# Antibody Fv designs against a TA system toxin of the CbtA family

Target, a CbtA family protein from Enterobacteriaceae: MKKQPVSPNRTLSCCLSPADVWHTLLAYLLEKHYGLTLSDTPFSGKGAIQAYIDAGISLTEALNSIVEKYDLVRTDQGNV

Starting Fv, numbered sequentially along each chain: VH: QVQLKQSDAELVKPGASVKISCKASGYTGTTNIIHWVKQKPEQGLDWIGYIDISNGKIKYNEKFKDKVTLTADKSSSTASMHLNSLTSEDSAVYFCKRYDNDVYYWGQGTTLTVSS VL: DILMTQSHKFMSTSVGDRVSITCKASQDVFIILAWYQQKPGRSPKVLIYSASSRHTGVPDRFTGSGSGTDFTLTISNVQSEDLTDYFCQQAYSTPETFGVGTKLELK

Predicted complex (target, then binder):
């Protein structure tokens, strides 16, 4: 699913920090696949995501640490 | 603003059971995960566990799994903590709390006194 | 379980002074660390979250620093209302764990 023509509505990626991108992706993946709202966790705090990036931790590793803390099970595996 | 309002203080006898409630009110957004914390005088704070009001998912601190049962009522946005087989070691102030991005909410606390 | 250690149960200070309260985690908690103030009979009030971010409405005389295992809450220009209990909390892993607290007292 690739959308090549970008619709630049002055909100596009030129202004997003790596931490903003990570926050958006983590929030999306947690909600979609696990039913967890990232904002209900201390991991959504201002410096927390940047600290993962600065430590060289991958997005997948960051996701997995949250999954482990909350004992999450994928909700969309097996077409629930 | 979301507020966490807890039930009133309780004075109970050893061996009884008690229910402490925590209601999210004041803001119409979703309130999902409620954590519970025990504070004994002079012993600091212990995390008990959490419940997700939206789907009933629970995680207990292993230390409390045989003492505590967490429940939720989604329609009233209320989480409840049930303590069984009470002893004097259960006398404490119990708090509910939640995270909402950069905001940490705590209930006012519910004092439980177990006395013969 | 991650043990949170505050090395001083009591600290003496004077109004106007600068004081630093320390907290050490037994394992790396990255920056998922909060500092609380608690007055007798009241709920904990969060001062600092994510190790160094001030919670809304907290005066800037409260600063948090550190990461990993070693954390510091610094209170500059101590006020009389600051003479109460302070504790740290890690929320990186379950069970979430708390320091036993440091009581700040008038010298």
């Amino acid at each position: 699913m690739k959308k090549q023509p970008v619709s630049p509505n002055r909100t596009l990626s030129c202004c997003l920090s790596p931490a903003d991108v990570w926050h958006t992706l983590l929030a999306y993946l947690l909600e979609k696949h696990y039913g967890l709202t990232l904002s209900d966790t201390p991991f959504s705090g201002k410096g927390a995501i940047q600290a993962y990036i600065d430590a060289g931790i991958s997005l997948t590793e960051a996701l997995n640490s949250i999954v482990e803390k909350y004992d999450l099970v994928r909700t969309d595996q097996g077409n629930v | 603003q979301v507020q966490l309002k807890q039930s009133d203080a309780e004075l109970v006898k050893p061996g009884a059971s008690v229910k402490i409630s925590c209601k999210a009110s004041g803001y119409t957004g979703t309130t999902n995960i409620i954590h519970w914390v025990k504070q004994k005088p002079e012993q600091g704070l212990d995390w008990i566990g959490y419940i997700d009001i939206s789907n009933g998912k629970i995680k207990y601190n292993e230390k409390f799994k045989d003492k505590v049962t967490l429940t939720a009522d989604k329609s009233s946005s209320t989480a409840s903590m049930h303590l069984n087989s009470l002893t004097s070691e259960d006398s404490a102030v119990y708090f509910c709390k939640r995270y909402d991005n950069d905001v940490y909410y705590w209930g006012q606390g519910t004092t439980l006194t177990v006395s013969s | 379980d991650i043990l949170m250690t505050q090395s001083h149960k009591f600290m003496s200070t004077s109004v106007g002074d600068r004081v630093s309260i320390t907290c050490k985690a037994s394992q790396d908690v990255f920056i998922i660390l909060a500092w609380y103030q608690q007055k007798p009979g009241r709920s904990p009030k969060v001062l600092i979250y994510s190790a160094s971010s001030r919670h809304t409405g907290v005066p800037d005389r409260f600063t948090g620093s550190g990461s990993g295992t070693d954390f510091t809450l610094t209170i500059s220009n101590v006020q009389s209302e600051d003479l109460t209990d302070y504790f740290c909390q890690q929320a990186y892993s379950t069970p979430e764990t708390f320091g036993v607290g440091t009581k700040l007292e008038l010298k």

All structures and binding outcomes described here were computed, not measured.

## Design 1: Light-chain S50D

Light-chain S50D was predicted to diminish binding sharply relative to the starting design, which served as the current lead. Ser50, in CDR-L2, had only grazed target Pro42, Gly45, Lys46 and Ala48, and the variant could not be placed reliably. Despite the nearby lysine, a carboxylate may have been costly to bury against this largely nonpolar patch.

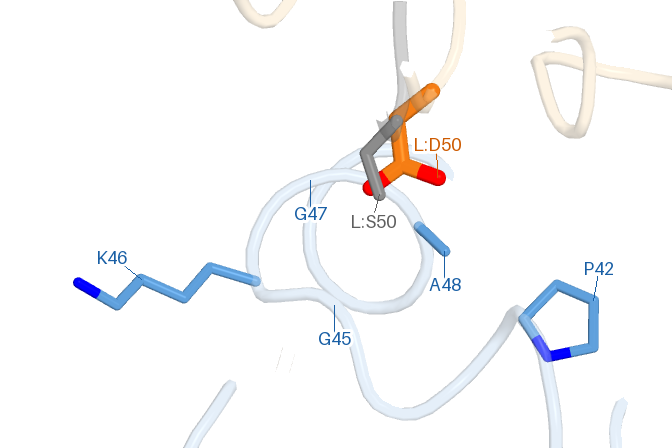
Light-chain S50D near target Pro42, Gly45, Lys46 and Ala48, with the old side chain gray, the new one orange and target residues blue. In every panel, a dashed line is a polar contact in that particular model; a bond that most other predictions lack is treated as absent in the text.

## Design 2: Heavy-chain Y50L with light-chain I32V and T94W

Together, heavy-chain Y50L and light-chain I32V and T94W underperformed the current lead by a wide margin in silico. Heavy-chain Tyr50 had rested against target Tyr70 and hydrogen-bonded to its backbone, a bond that a leucine side chain cannot make. Light-chain Ile32 had covered target Pro42 and Phe43, while light-chain Thr94 skimmed target Lys69. No dependable complex emerged, and the loss could not be assigned to one substitution.

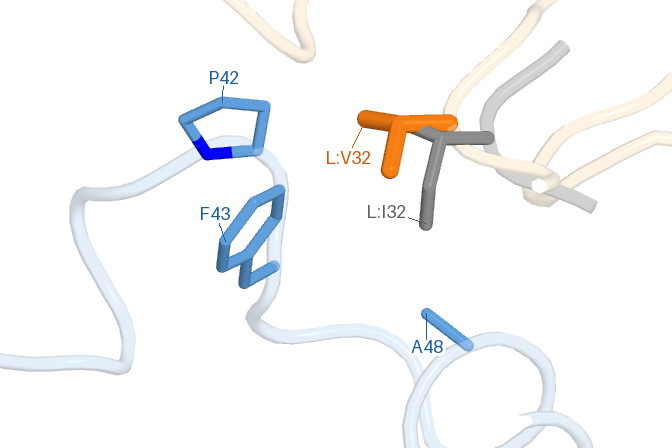
Light-chain I32V beside target Pro42, Phe43 and Ala48.

## Design 3: Heavy-chain Y99N

Heavy-chain Y99N brought a predicted loss. The tyrosine, in CDR-H3, had lain across target Asp40, Thr41 and Pro42. The variant's binding mode was uncertain, but a small amide probably could not replace the broad surface of the ring, particularly against proline.

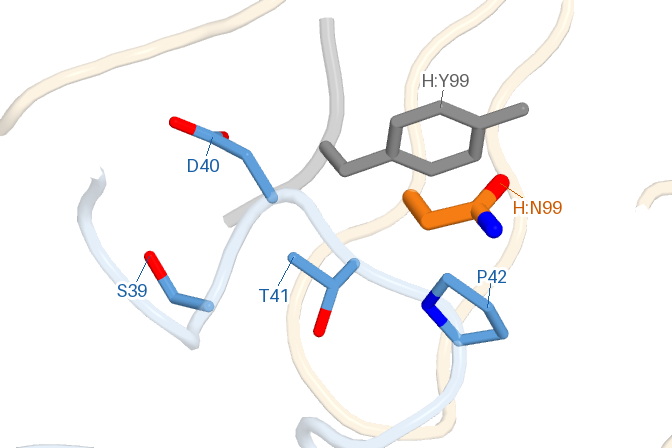
Heavy-chain Y99N beside target Ser39, Asp40, Thr41 and Pro42.

## Design 4: Heavy-chain Y50K

With heavy-chain Y50K, the predicted loss was large. The substitution removed the CDR-H2 ring and hydroxyl that had engaged target Tyr70, and left no convincing pose. Neither lysine nor the earlier leucine offers both features, suggesting that this position depended on aromatic packing combined with a well-placed hydrogen bond.

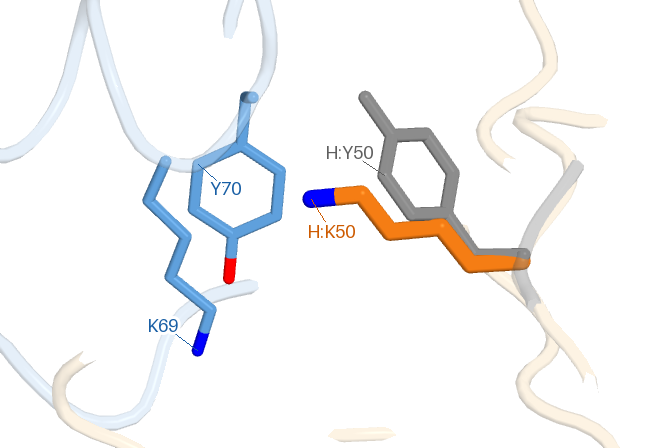
Heavy-chain Y50K, overlaid on the earlier design's pose, near target Lys69 and Tyr70.

## Design 5: Heavy-chain R98M

Heavy-chain R98M badly underperformed in silico. Arg98, at the base of CDR-H3, had formed a salt bridge with target Asp40. Methionine retains much of the length but none of the charge, so the aspartate may have been left without a partner. The modelled complex was too uncertain to confirm this.

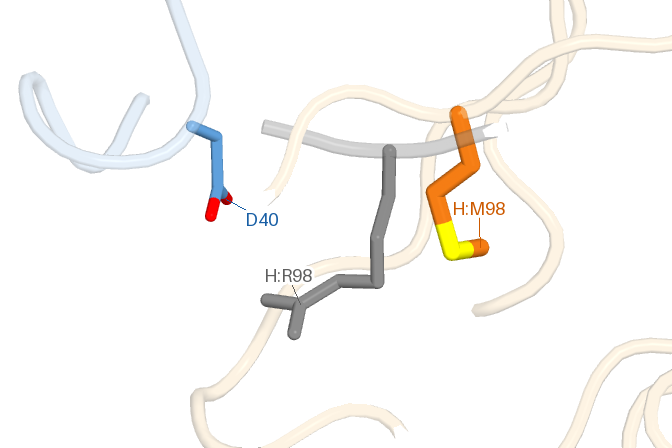
Heavy-chain R98M next to target Asp40.

## Design 6: Heavy-chain I33A

Heavy-chain I33A was predicted to diminish binding greatly. Ile33, in CDR-H1, had pressed against target Asp40, and the alanine variant had no well-defined placement. Trimming a branched side chain to a methyl group probably left a gap in the interface.

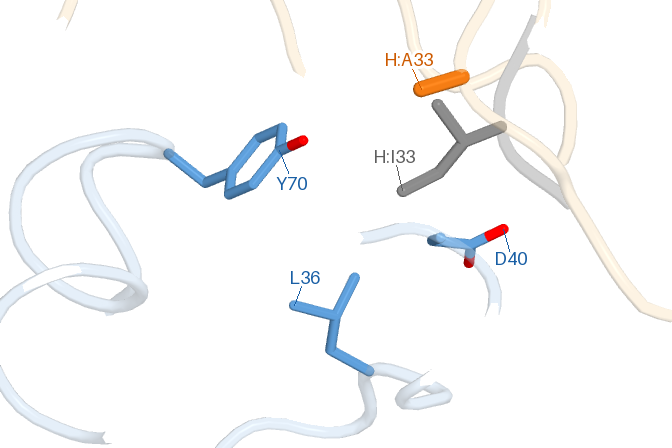
Heavy-chain I33A among target Leu36, Asp40 and Tyr70.

## Design 7: Heavy-chain K59Y and N101T with light-chain I31Y

Combining heavy-chain K59Y and N101T with light-chain I31Y produced a large predicted loss. Heavy-chain Lys59 had formed a salt bridge with target Asp71. Heavy-chain Asn101 had bonded backbone to backbone with target Ser39 and also hydrogen-bonded to target Ser44. Light-chain Ile31 had sat against target Ala48 and Ala51. With no trustworthy structure, the lost charge, lost amide and added bulk all remained possible causes.

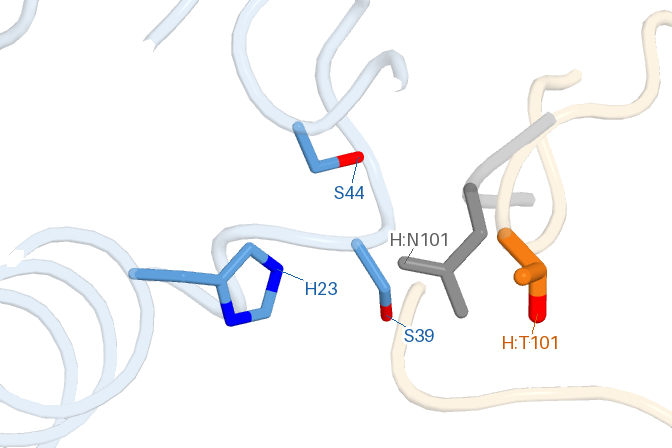
Heavy-chain N101T, overlaid on the earlier design's pose, near target His23, Ser39 and Ser44.

## Design 8: Light-chain A91L

Light-chain A91L left predicted binding about the same and was not kept. Like alanine, the leucine in CDR-L3 lay against target Pro42. Its backbone added a hydrogen bond to target Lys69, which light-chain Glu96 now also contacted. The site evidently had room for a larger nonpolar group, although the extra contacts brought no clear benefit.

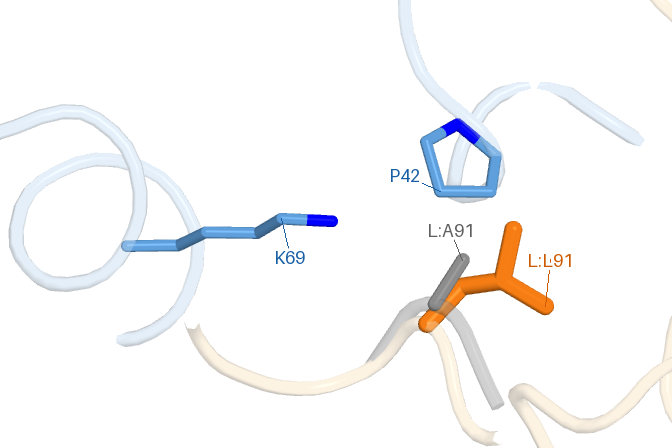
Light-chain A91L beside target Pro42 and Lys69.

## Design 9: Light-chain I31W

Light-chain I31W underperformed the current lead severely in silico. Ile31, in CDR-L1, had fitted against target Ala48 and Ala51 on the face of a helix. As in the design carrying tyrosine here, no reliable pose was found. A large, rigid ring may have been too bulky for so close an approach.

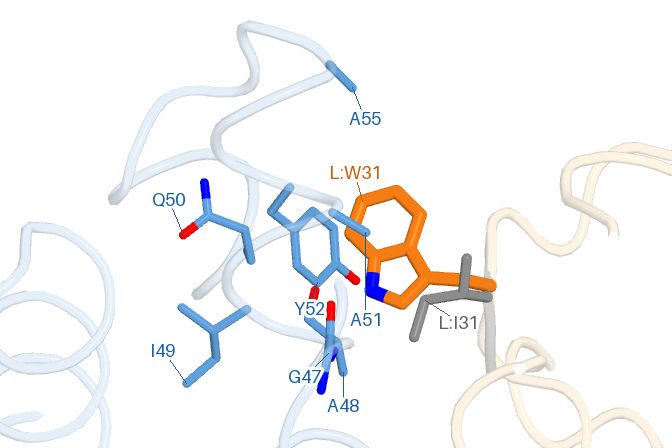
Light-chain I31W, overlaid on the earlier design's pose, near target Gly47, Ala48, Ala51 and Tyr52.

## Design 10: Heavy-chain Y99R

A large predicted loss followed heavy-chain Y99R. Arginine could in principle have paired with target Asp40, but the complex was poorly defined. Taken with the asparagine variant, this suggested that the tyrosine's fit over target Thr41 and Pro42 mattered more than an additional polar partner.

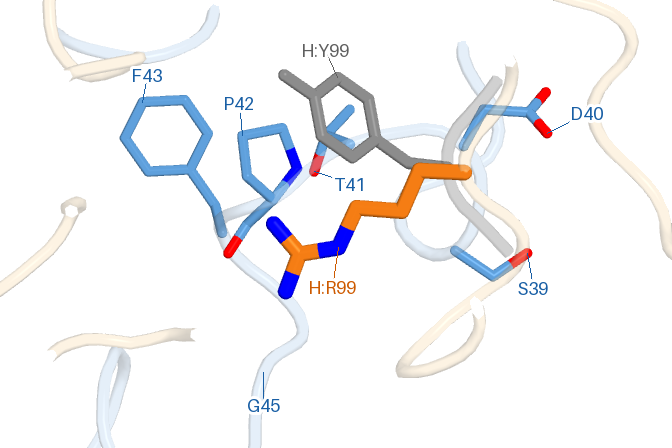
Heavy-chain Y99R, overlaid on the earlier design's pose, near target Asp40, Thr41, Pro42 and Phe43.

## Design 11: Heavy-chain G29S, D52N and D100N

Heavy-chain G29S, D52N and D100N were together predicted to boost binding greatly, and this design became the current lead. Their own contacts hardly changed: position 29 had no lasting contact, position 52 brushed target Gly35, and position 100 brushed target Ser39. Elsewhere, heavy-chain Lys57 came to rest against target Asp71.

Removing negative charges may have eased repulsion from target Asp40 and Asp71, but no substitution was tested alone.

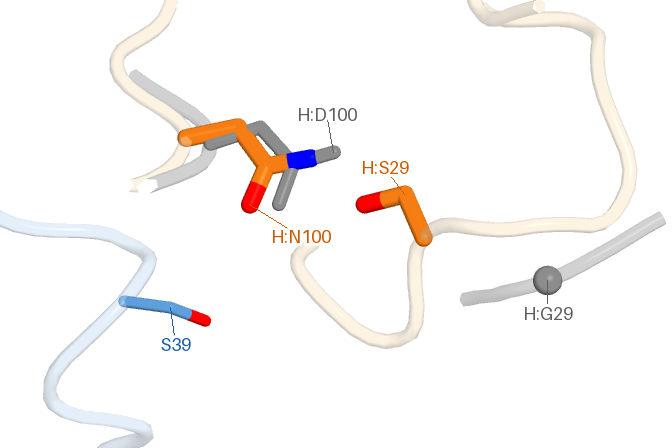
Heavy-chain D100N and G29S, shown with target Ser39.

## Design 12: Heavy-chain N100D and Y104S with light-chain A91D

Heavy-chain N100D and Y104S with light-chain A91D roughly matched the current lead in silico and were not adopted. Light-chain Asp91 added a salt bridge with target Lys69, heavy-chain position 100 still skimmed target Ser39, and heavy-chain position 104 lost its faint contact with target Pro42.

Heavy-chain Asn32 gained hydrogen bonds to target Thr37 and Asp40, while contacts with target Ser39, Gly45 and Lys46 were lost elsewhere. These changes may have offset one another.

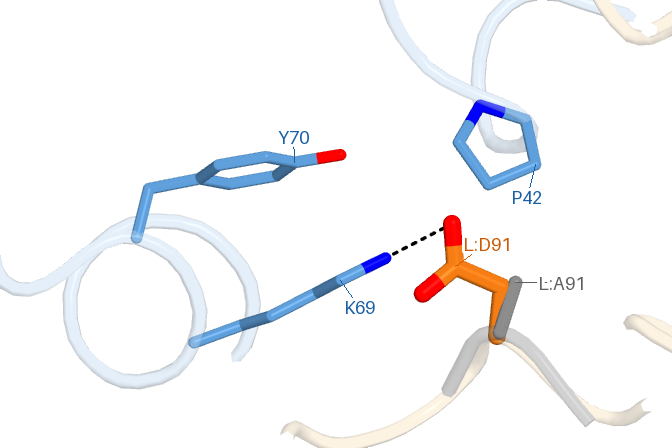
Light-chain A91D beside target Pro42, Lys69 and Tyr70.

## Design 13: Light-chain S93G

Light-chain S93G gave a predicted gain and was carried into the current lead. Both serine and glycine made only glancing contact with target Lys69, but the neighboring light-chain Thr94 gained a hydrogen bond to that residue's backbone. Glycine's conformational freedom may have let CDR-L3 settle into a better position.

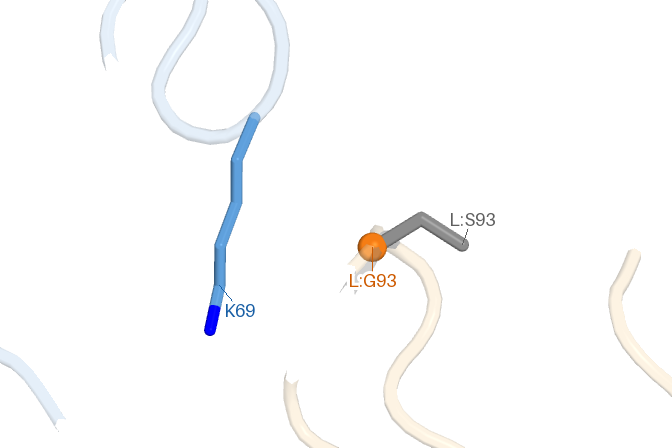
Light-chain S93G near target Lys69.

## Design 14: Heavy-chain T30V, Y99A and D102P

The design with heavy-chain T30V, Y99A and D102P underperformed markedly in silico. Ala99 only grazed target Thr41 and Pro42, which tyrosine had covered. Val30 lost a faint contact with target Asp40, and Pro102 lost those with target Gly45 and Lys46.

Heavy-chain Asn101 also gave up contacts with target Ser39 and Ser44, and the salt bridge to target Asp71 passed from heavy-chain Lys57 to Lys59. Loss of the ring was a plausible cause, given earlier results, though proline could also have distorted CDR-H3.

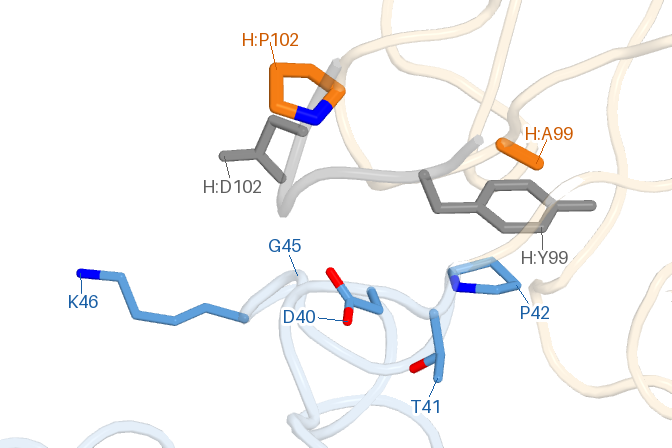
Heavy-chain Y99A and D102P along target Asp40, Thr41, Pro42, Gly45 and Lys46.

## Design 15: Light-chain A91D

On its own, light-chain A91D was predicted to diminish binding substantially. The aspartate kept the contact with target Pro42 and the backbone bond to target Lys69, and again formed a salt bridge with that lysine. Some packing was gained elsewhere, but heavy-chain Ile33, Lys59 and Asn101 lost contacts with target Tyr70, Lys69 and Ser39, respectively.

Burying a charge beside proline may have cost more than the salt bridge returned. In Design 12, the accompanying substitutions or the presence of light-chain Ser93 may have masked that cost.

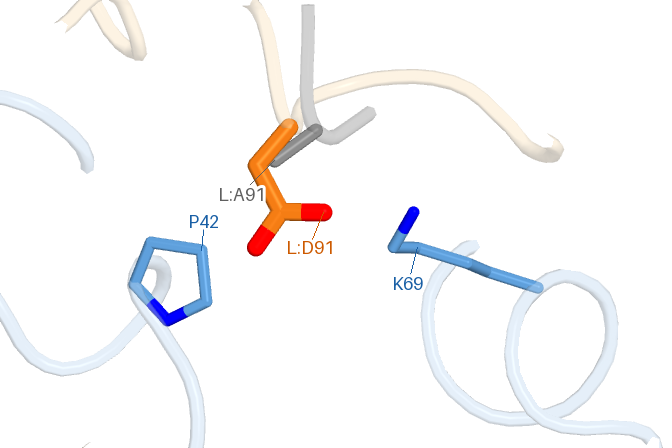
Light-chain A91D next to target Pro42 and Lys69.

## Design 16: Heavy-chain H35K and N101H with light-chain F30H

Heavy-chain H35K and N101H with light-chain F30H led to a steep predicted loss. Heavy-chain His35 had lain at the edge of target Tyr70, heavy-chain Asn101 had bonded to target Ser39 and Ser44, and light-chain Phe30 had nestled against target Tyr52 and Ile57. A more polar ring might suit that last, hydrophobic patch poorly, but the complex was unresolved and the effects could not be separated.

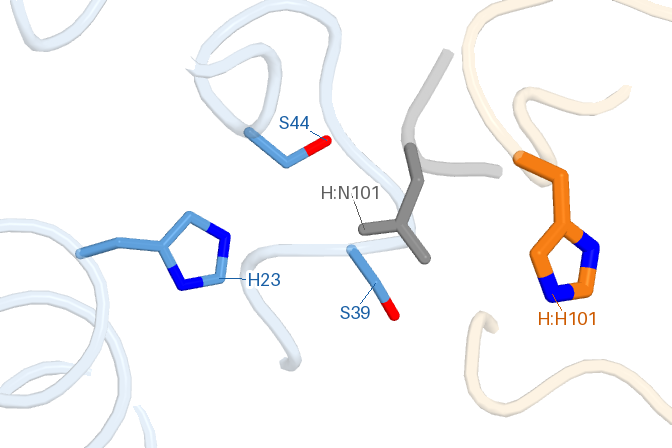
Heavy-chain N101H, overlaid on the earlier design's pose, near target His23, Ser39 and Ser44.

## Design 17: Light-chain S50R

Light-chain S50R greatly underperformed the current lead in silico. Arginine reached target Gly45, where serine had made no persistent contact, but heavy-chain Asn101 lost its hydrogen bond to target Ser44. Since aspartate had also fared poorly, the position appeared to favor a small, neutral side chain over either charge.

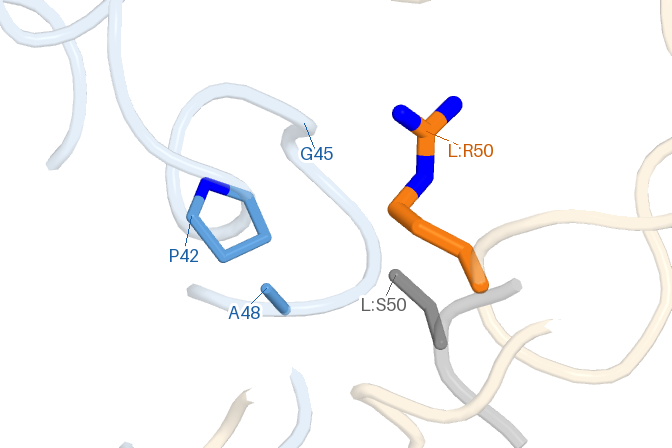
Light-chain S50R beside target Pro42, Gly45 and Ala48.

## Design 18: Light-chain A91L

Applied to the current lead, light-chain A91L was predicted to boost binding and was kept. Leucine preserved the contact with target Pro42 and the backbone bond to target Lys69. Heavy-chain Lys59 gained a hydrogen bond to the backbone of target Glu68, and light-chain Tyr92 met target Tyr52, although heavy-chain Asn101 lost its packing against target Ser39 and its bond to target Ser44.

The same substitution had been neutral in Design 8, so its benefit seemed to depend on the intervening changes, perhaps the nearby light-chain Gly93.

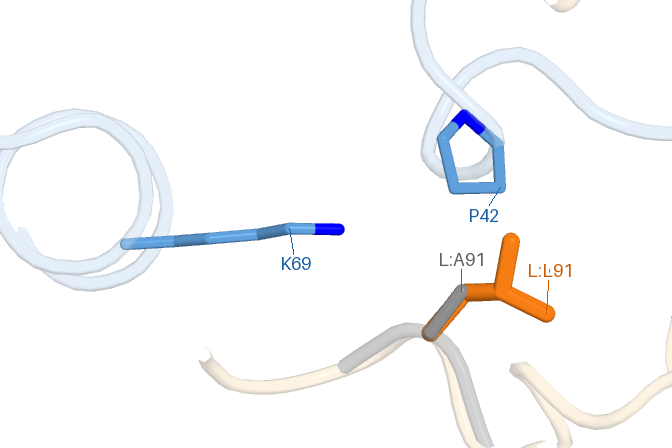
Light-chain A91L between target Pro42 and Lys69.

## The best design

Design 18 was the best overall, carrying heavy-chain G29S, D52N and D100N and light-chain A91L and S93G. It far outperformed the starting design in silico, and its interface was modelled with confidence.

Final sequence: VH: QVQLKQSDAELVKPGASVKISCKASGYTSTTNIIHWVKQKPEQGLDWIGYINISNGKIKYNEKFKDKVTLTADKSSSTASMHLNSLTSEDSAVYFCKRYNNDVYYWGQGTTLTVSS VL: DILMTQSHKFMSTSVGDRVSITCKASQDVFIILAWYQQKPGRSPKVLIYSASSRHTGVPDRFTGSGSGTDFTLTISNVQSEDLTDYFCQQLYGTPETFGVGTKLELK

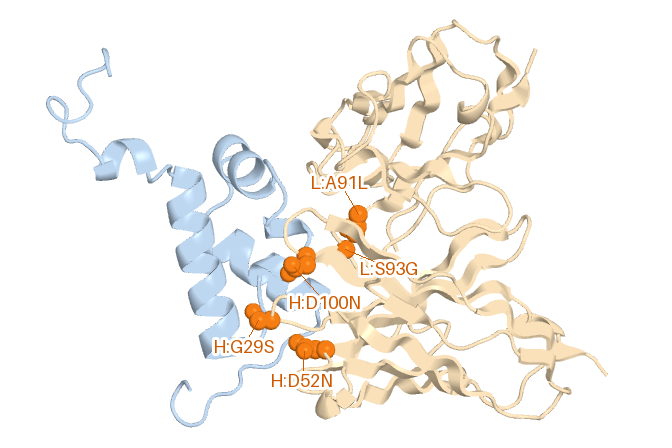
The whole final complex, with the target pale blue, the binder pale orange and side chains that differ from the start shown as orange spheres.

## What this target wants from a binder

The predictions favored nonpolar coverage of target Pro42 and Phe43, supplied by heavy-chain Tyr99 and light-chain Ile32, Leu91 and Tyr92. Along the adjacent helix, they favored an aliphatic residue such as light-chain Ile31 against target Ala48 and Ala51, with light-chain Phe30 covering target Tyr52, Ala55 and Ile57.

Around target Asp40, the preferred design had heavy-chain Ile33 for packing and Asn100 for hydrogen bonding, with Asn101 bonded to the backbone of target Ser39. Heavy-chain Arg98 also appeared worth keeping, although its salt bridge was not evident in the final model.

Target residues Glu68 to Asp71 offered backbone hydrogen bonds and complementary charges. Heavy-chain Tyr50 engaged target Tyr70, heavy-chain Lys57 and Lys59 met target Asp71, and light-chain Thr94 and Glu96 held target Lys69, perhaps helped by the flexible light-chain Gly93.

The predictions disfavored replacing heavy-chain Tyr50, Arg98 or Tyr99, shrinking heavy-chain Ile33, and placing large aromatics at light-chain position 31, a charge at light-chain position 50 or aspartate at light-chain position 91. They favored preserving the close nonpolar fit while adjusting nearby charge and loop flexibility.